The target was a cupin type-2 domain-containing protein from a Verrucomicrobiota bacterium.

Target sequence: MTTLLLEIAPGGQTGRHMHPVPSANYVLEGEVTSELDDHRQLTYRAGQAFVGAVQTWHNAFNRGTIPAKVLVVFVGQEGQPGTIFPQVI

Starting antibody Fv: VH: EVQLQQFGAELVKPGASVKISCKASGYTFTDHPMDWVKQSHGKSLEWIGDIKPKSGTAVYNQKFKGKATLTVDKSSSTAYMELRSLTSEDTAIYYCARESRFNFVHWGQGTSVTVSS VL: DIVMTQSPSSLSVSAGEKVTMSCKSSQSLLNFVYRGYSLAWYQQKPGQPPKLLISGASTRASGVPDRFTGSGSGTDFTLTISSVQAEDLAVYYCQNNGFYPLTFGAGTKLELK

The two are predicted to dock like this:
Amino acid sequence: MTTLLLEIAPGGQTGRHMHPVPSANYVLEGEVTSELDDHRQLTYRAGQAFVGAVQTWHNAFNRGTIPAKVLVVFVGQEGQPGTIFPQVI
Amino acid sequence: EVQLQQFGAELVKPGASVKISCKASGYTFTDHPMDWVKQSHGKSLEWIGDIKPKSGTAVYNQKFKGKATLTVDKSSSTAYMELRSLTSEDTAIYYCARESRFNFVHWGQGTSVTVSS
Amino acid sequence: DIVMTQSPSSLSVSAGEKVTMSCKSSQSLLNFVYRGYSLAWYQQKPGQPPKLLISGASTRASGVPDRFTGSGSGTDFTLTISSVQAEDLAVYYCQNNGFYPLTFGAGTKLELK
């Protein structure tokens, strides 16, 4: 398992990316809006948890006025990348 | 073998609408987003938006909201862009491009839209 | 919106010379979590659509000659052509392809003397 603390500045975004493994996400502070591969948007606020999409390209936005802080836990096989960047293979 | 087929030219009058097609072949149409790009003569490329063919949902550059509408026809593997309320500022070449891992790897040849009074 | 600023706007060089062109973004193009930048380079020859040259700031697309090298990080990116060929006459565009809205630079036009 890999754990990271994600911080998104107000008005910021993570950029488009994909996770090859599942993630559990817990919003510590602020709000985050997840945009899925089909452009649906779901907003999560401090105290809420959600499961990250697997093997779909997505983005996340902070449309709030304070930093968004999210605890991200990737659950997968050892040696697998937690996130794949958009590169031509 | 991936191909994106566009018609080469459209001549239209101000105030009218035009619908541009992009026929895809050589891949599974629903597996890749389709982007649309405007290129005015002597100007840079502008991203208009993208559409996910599986769901038919689109995201637009704010500059083109109200101007452009992106749709797909899955049965014919064809993406469409409609431009409405045409003015001389809409005179440009319009490309469709297929995404592969966010890169615009395959492009149509472009459709030249000319808006003349 | 992320503004992509390319310089110079045009270059005139002799065949065989080394060419370097700049692309600067108004915000970091580092993709959120891990390695890589959401920056692509395209080549556009007259009368043709753009052609992908470089993805992830530094990865050559299939079929792109070794003389094309992408480099840089953060907000500062460079495309280098180590020995310019006649067929390299084109306009070169950089693109933010990860952060909505997607944006392109104004281009650098390469001409041969």

All structures and binding changes here came from a computational model judging predicted interfaces, and none was measured.

The first round tried H:R101I+L:L102R, in CDR-H3 and CDR-L3 (H: and L: mark the heavy and light chains, each numbered sequentially; target residues carry no prefix). The starting antibody could not be placed reliably on the target, so neither old residue had known partners. Predicted affinity went down. The variant's placement was just as uncertain, leaving no structural explanation, and the start remained the current lead.

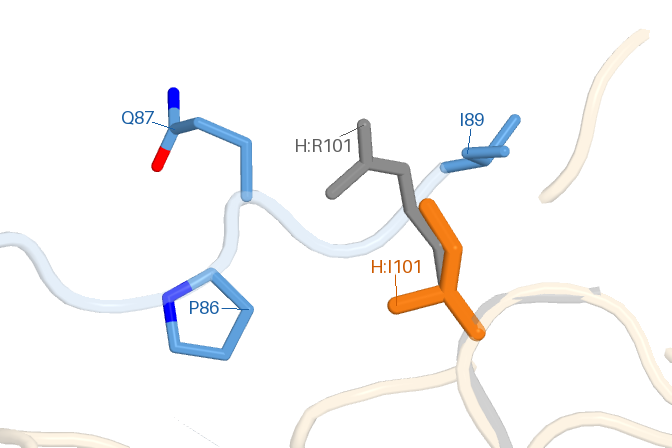
H:R101I near target P86, Q87 and I89, with the old binder laid onto the new pose; in close-ups the old side chain is gray, the new one orange and target residues blue. Here and below, any dashes link polar atoms that lie close in one sampled model; the description keeps to bonds found in a majority of the models.

H:S55P replaced a CDR-H2 serine whose contacts were likewise unknown. The model rated the variant about as good a binder as the start. Proline restricts a loop's backbone, but no dependable binding mode emerged, and the replacement was not kept.

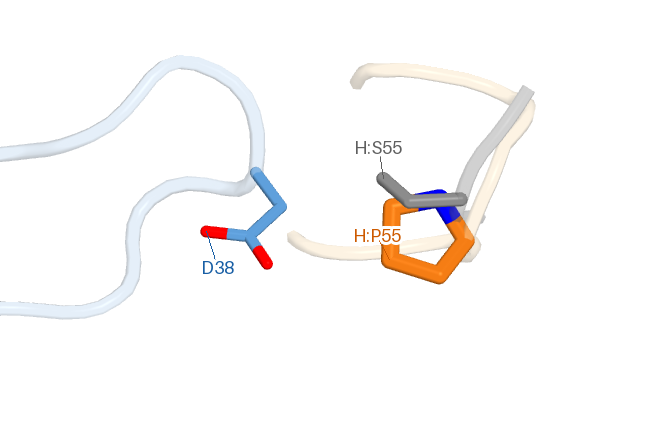
H:S55P beside target D38.

L:R35N+L:G98R took an arginine out of CDR-L1 and put one in place of a CDR-L3 glycine, both without assignable contacts. The predicted interaction suffered. With the complex still ill defined, neither replacement could be singled out.

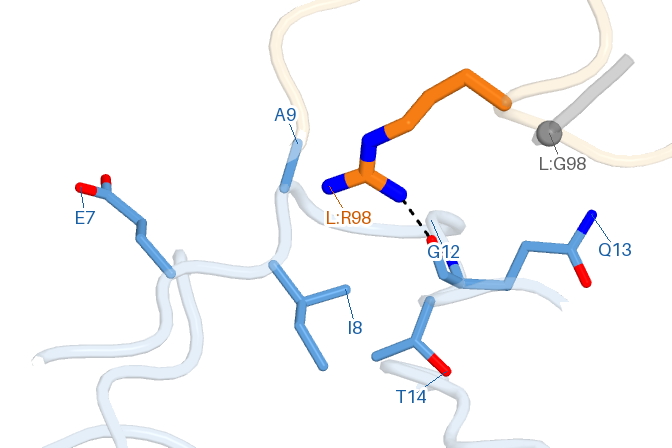
L:G98R near target E7, Q13 and T14, with the old binder superposed on the new pose.

L:L102K exchanged the CDR-L3 leucine, still without known partners, for lysine. The modelled hold on the target loosened, and the placement stayed uncertain. Both variants with a positive charge here had now lost ground, hinting that the position disliked one.

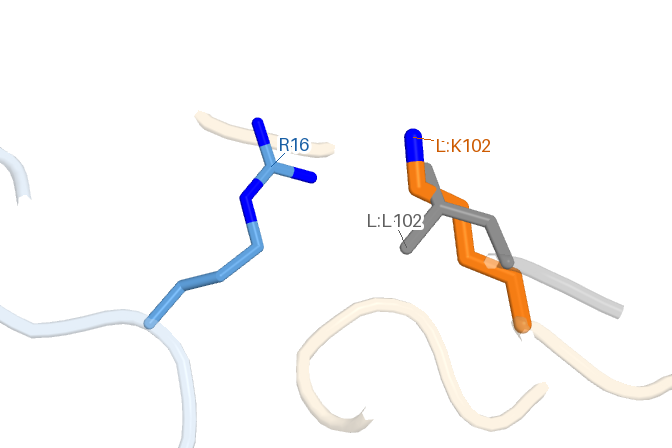
L:L102K beside target R16.

L:G98R+L:Y100G added a large side chain to CDR-L3 and removed another, again where no contacts could be trusted. Binding was predicted to be disfavoured. L:G98R had appeared in both this and an earlier losing pair, but never alone, and there was no credible structure to settle its role.

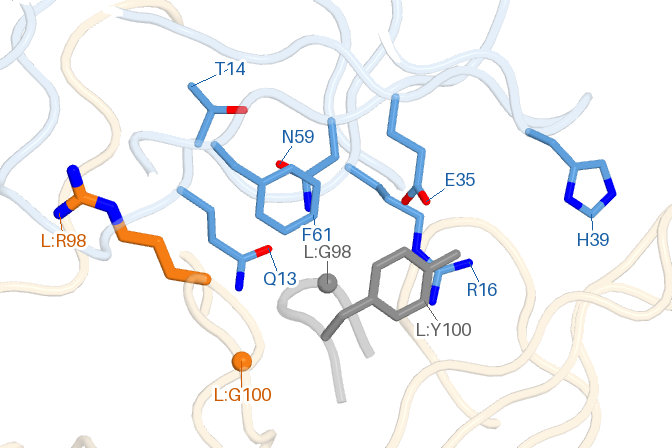
L:G98R+L:Y100G with target Q13, T14, R16 and F61 among the surrounding residues.

H:D50F put an aromatic ring in place of a CDR-H2 aspartate with no established partner. Predicted affinity stayed about the same. The antibody still lacked a convincing position on the target, so this said little about the aspartate, which was retained.

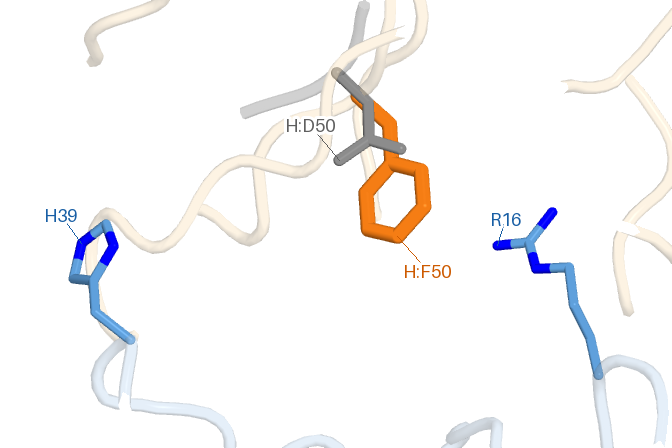
H:D50F near target R16 and H39.

H:K52S shortened a lysine in the same loop, whose contacts were also undefined. The variant was predicted to be a stronger binder and became the current lead. There was now an interpretable complex, with H:S52 resting against D38 in a target loop. A lysine might seem the natural partner for an aspartate, so size probably mattered more than charge: serine may have let CDR-H2 approach more closely.

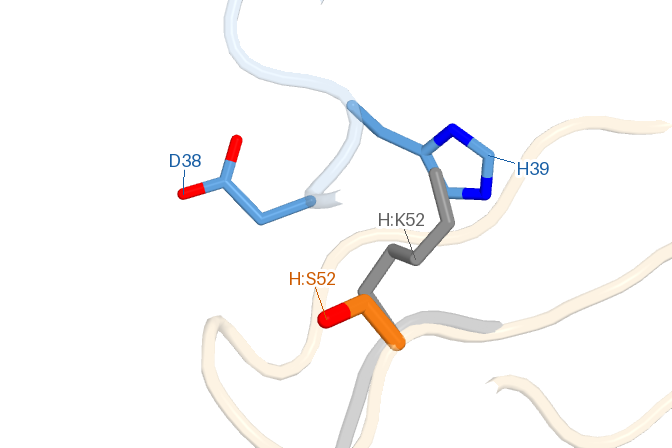
H:K52S near target D38 and H39, with the old binder overlaid on the new pose.

L:F32N replaced a CDR-L1 phenylalanine that lay against T14 and H17. The computed interaction suffered. The asparagine made a main-chain hydrogen bond with T14, and L:N31 gained one to the backbone of G15, but the ring's packing was gone. Polar bonds, which must compete with water, apparently did not repay that loss.

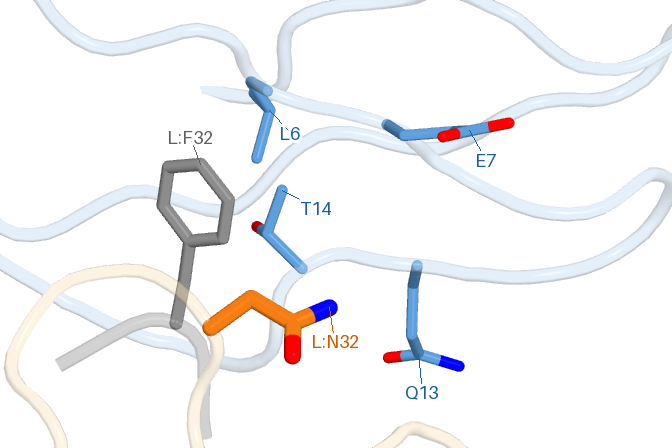
L:F32N among target L6, E7, Q13 and T14, with the old binder laid onto the new pose.

L:F32P substituted proline for the same ring and its contacts with T14 and H17. The predicted hold loosened. Proline touched L6 and T14, L:V33 also met T14, and L:N31 hydrogen-bonded to the backbone of T14 and G15. Despite these additions, position 32 no longer reached H17, suggesting that a small nonpolar ring could not stand in for a large one.

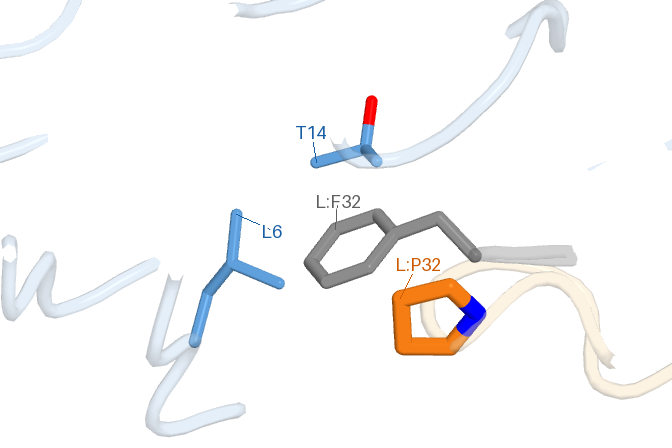
L:F32P against target L6 and T14.

H:F102L changed a CDR-H3 phenylalanine that sat against R16 and W57. Binding was favoured in the model, and this became the current lead. Leucine kept both partners and added P86 as the antibody shifted on the target. A smaller, branched hydrophobe may have fitted better beside the arginine and the indole, allowing the whole Fv to reseat.

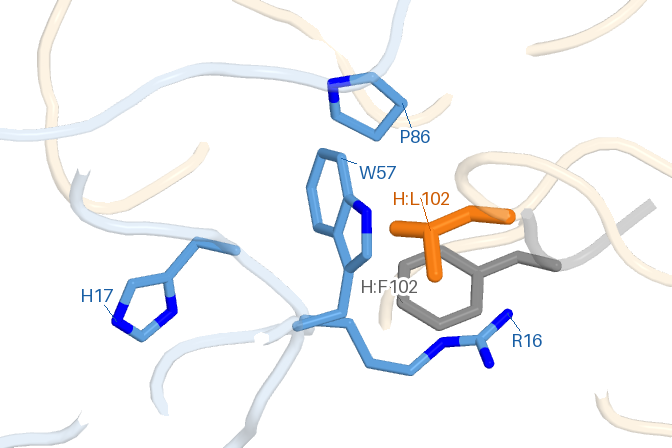
H:F102L with target R16, H17, W57 and P86.

L:F32P was then tried on this lead, where the phenylalanine touched L6, T14, H17 and H19. Predicted affinity fell. Proline held on to L6 and T14 but reached neither histidine, and L:Y100 lost its contact with F61. The likely problem was again that proline covered too little of the patch.

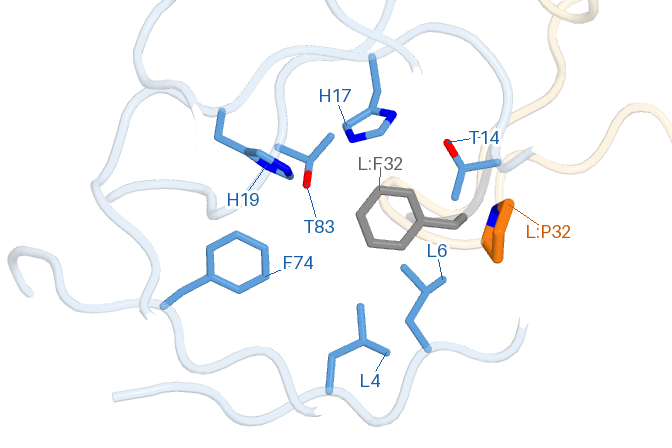
L:F32P with nearby target residues including L6, T14, H17 and H19.

L:F32T offered that patch of L6, T14, H17 and H19 a small, branched, polar side chain. The result was a weaker predicted binder. Only a main-chain hydrogen bond to T14 remained at this position, much as with asparagine. Smaller residues, polar or not, had all fared worse, which pointed to the bulk of the aromatic ring as the useful feature.

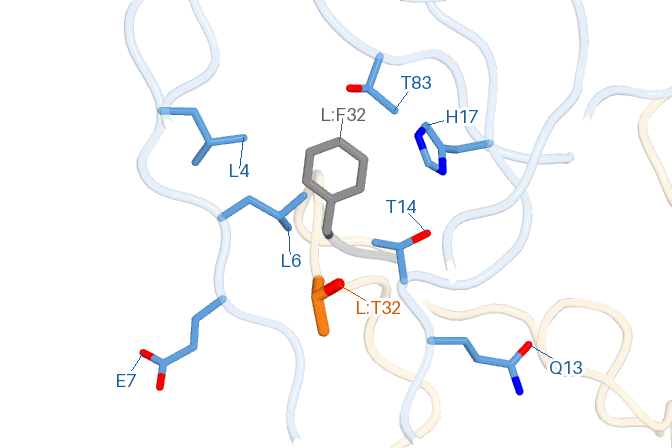
L:F32T with target L4, L6, T14 and H17 among its neighbours.

L:Y34D replaced a CDR-L1 tyrosine that made no persistent contact with the target. The modelled interaction was essentially unaffected, and the current lead stood. Aspartate found no partner either, although the antibody moved: L:F32 gained I89, while H:R101 left W57 and H:L102 left P86. These indirect changes may have roughly cancelled.

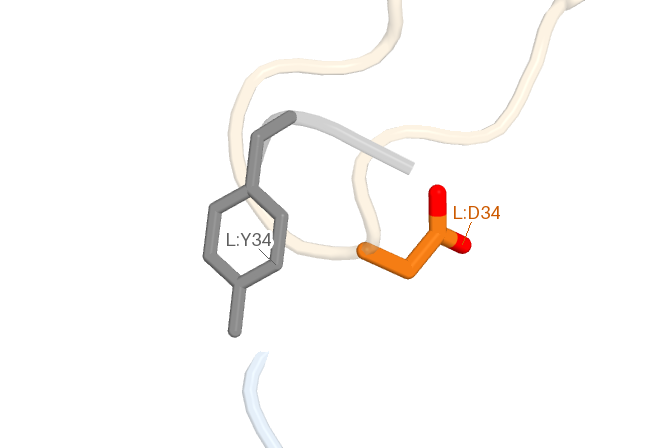
L:Y34D with the old binder superposed on the new pose and no target residue close enough to draw.

H:V59Y enlarged a CDR-H2 valine that leaned on H39. The predicted hold loosened. Tyrosine touched E35 as well as H39, but L:Y100 lost its packing on F61. The larger ring may have crowded the neighbouring light-chain loop, gaining one contact at the expense of a better one.

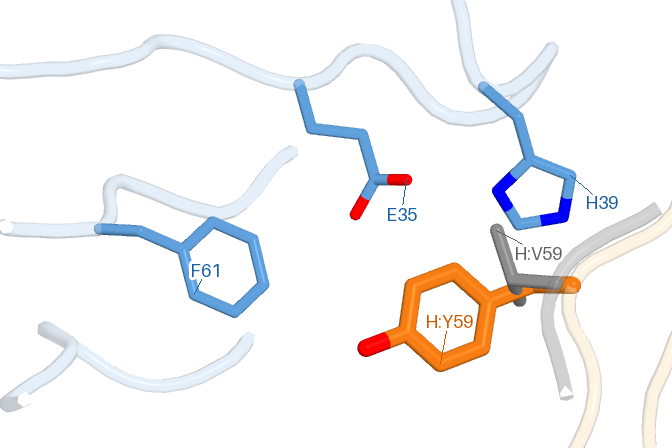
H:V59Y near target E35, H39 and F61.

H:P33L+H:T57L altered a CDR-H1 proline that only grazed D37 and a CDR-H2 threonine that contacted H39. Binding was predicted to be favoured, and the pair entered the current lead. Both leucines packed against H39, and H:L57 extended to R40 on the same strand. The Fv shifted, bringing H:S55 onto D38 and L:F32 onto Q87, while H:L102 lost P86. Fuller nonpolar cover of the H39 ring was a plausible reason, though the credit could not be divided between the leucines.

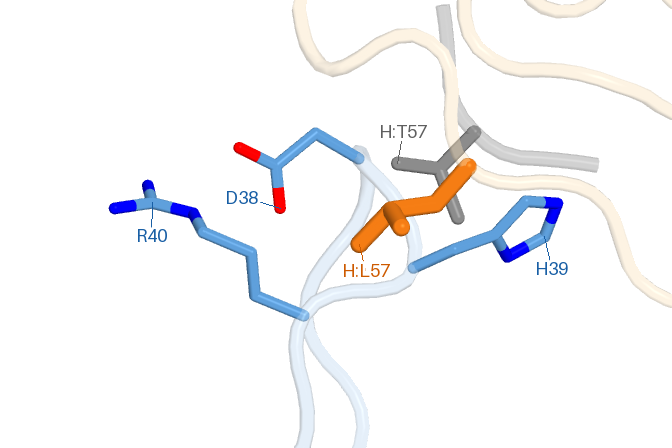
H:T57L against target D38, H39 and R40.

H:S52A+H:L102K changed the serine on D38 and the leucine on R16 and W57. Predicted affinity dropped. Alanine touched D38 and H39, lysine kept the leucine's partners, L:L102 met R16, and L:F32 lost H19. A positive charge beside R16 was the obvious suspect, but the lost serine hydroxyl could also have contributed.

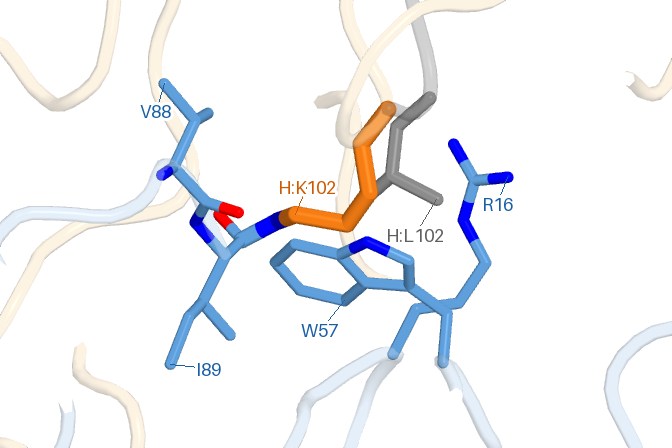
H:L102K near target R16, W57, V88 and I89.

H:L57D put a carboxylate in place of the leucine lying across H39 and R40. This left a far weaker predicted binder. Aspartate merely brushed D38 and H39 and formed no salt bridge with R40; a new contact between L:L102 and R16 did not make up for it. The replacement probably did harm twice, removing nonpolar packing and bringing a negative charge near D38.

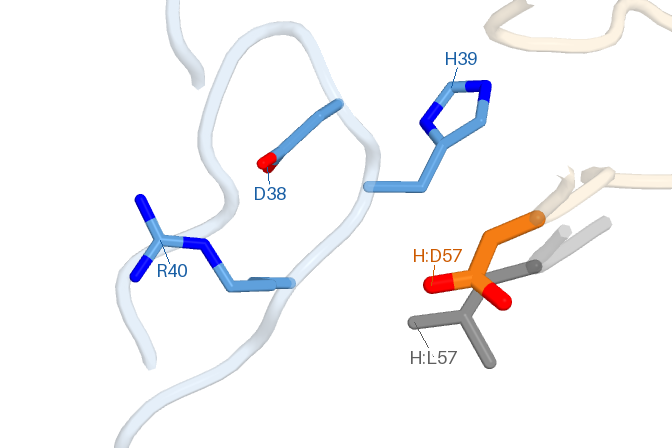
H:L57D beside target D38, H39 and R40.

L:Y34D+L:Y100E combined a replacement of the non-contacting CDR-L1 tyrosine with one in CDR-L3. L:Y100 had packed against R16 and F61, hydrogen-bonded to R16, and made a backbone hydrogen bond to Q13. The predicted interaction benefited, and the pair was carried forward. L:E100 preserved the packing and the Q13 bond, formed a salt bridge with R16 and hydrogen-bonded to N59, although it lay close to the like charge of E35. H:D50 also gained a salt bridge to R16 and L:V33 met H17, while L:F32 lost H19 and L:N97 lost its backbone bond to R16. L:D34 still had no steady partner and had been neutral alone on an earlier lead. Better charge pairing around R16 was therefore the likelier explanation, though L:Y100E was never tested by itself.

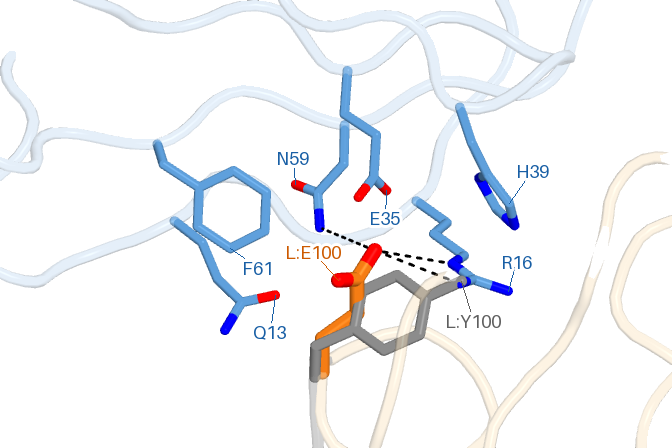
L:Y100E among target Q13, R16, E35, H39, N59 and F61.

That variant was the best of the run, with a confidently modelled interface and far better predicted binding than the start. It carried H:P33L+H:K52S+H:T57L+H:F102L+L:Y34D+L:Y100E.

Final antibody Fv: VH: EVQLQQFGAELVKPGASVKISCKASGYTFTDHLMDWVKQSHGKSLEWIGDISPKSGLAVYNQKFKGKATLTVDKSSSTAYMELRSLTSEDTAIYYCARESRLNFVHWGQGTSVTVSS VL: DIVMTQSPSSLSVSAGEKVTMSCKSSQSLLNFVDRGYSLAWYQQKPGQPPKLLISGASTRASGVPDRFTGSGSGTDFTLTISSVQAEDLAVYYCQNNGFEPLTFGAGTKLELK

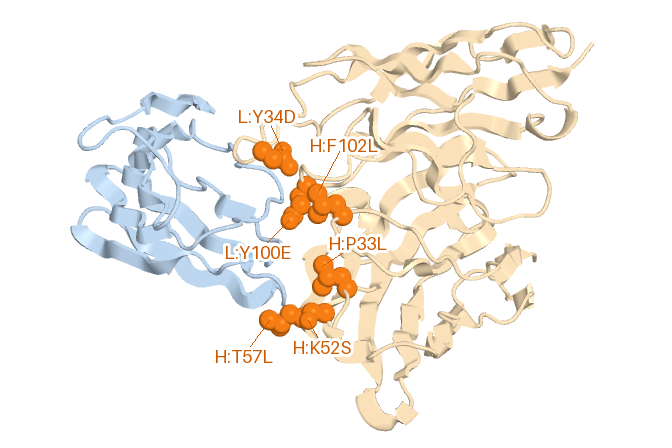
The final complex, with the target pale blue, the binder pale orange and side chains that differ from the start shown as orange spheres.

Taken together, the predictions favoured a binder that surrounded the target's R16 with acidic side chains, here H:D50, H:E99 and L:E100. Beside R16 and W57, they preferred leucine to phenylalanine at H:102. Along that same target loop, L:G98 bonded to the backbone of R16 and L:F99 covered Q13 to G15.

Around D38, H39 and R40, the model favoured a small residue at H:52, leucines at H:33 and especially H:57, and a compact valine at H:59, with H:S55 and H:D50 supplying hydrogen bonds. It also favoured keeping the large aromatic ring at L:32, which in the final complex spanned L4, L6, T14, H17, Q87 and I89.

The predictions argued against shrinking L:F32, even in exchange for backbone hydrogen bonds, and against an acid at H:57, a bulky ring at H:59 or a lysine at H:52. More tentatively, they also argued against added positive charge at H:102, L:98 or L:102, close to R16.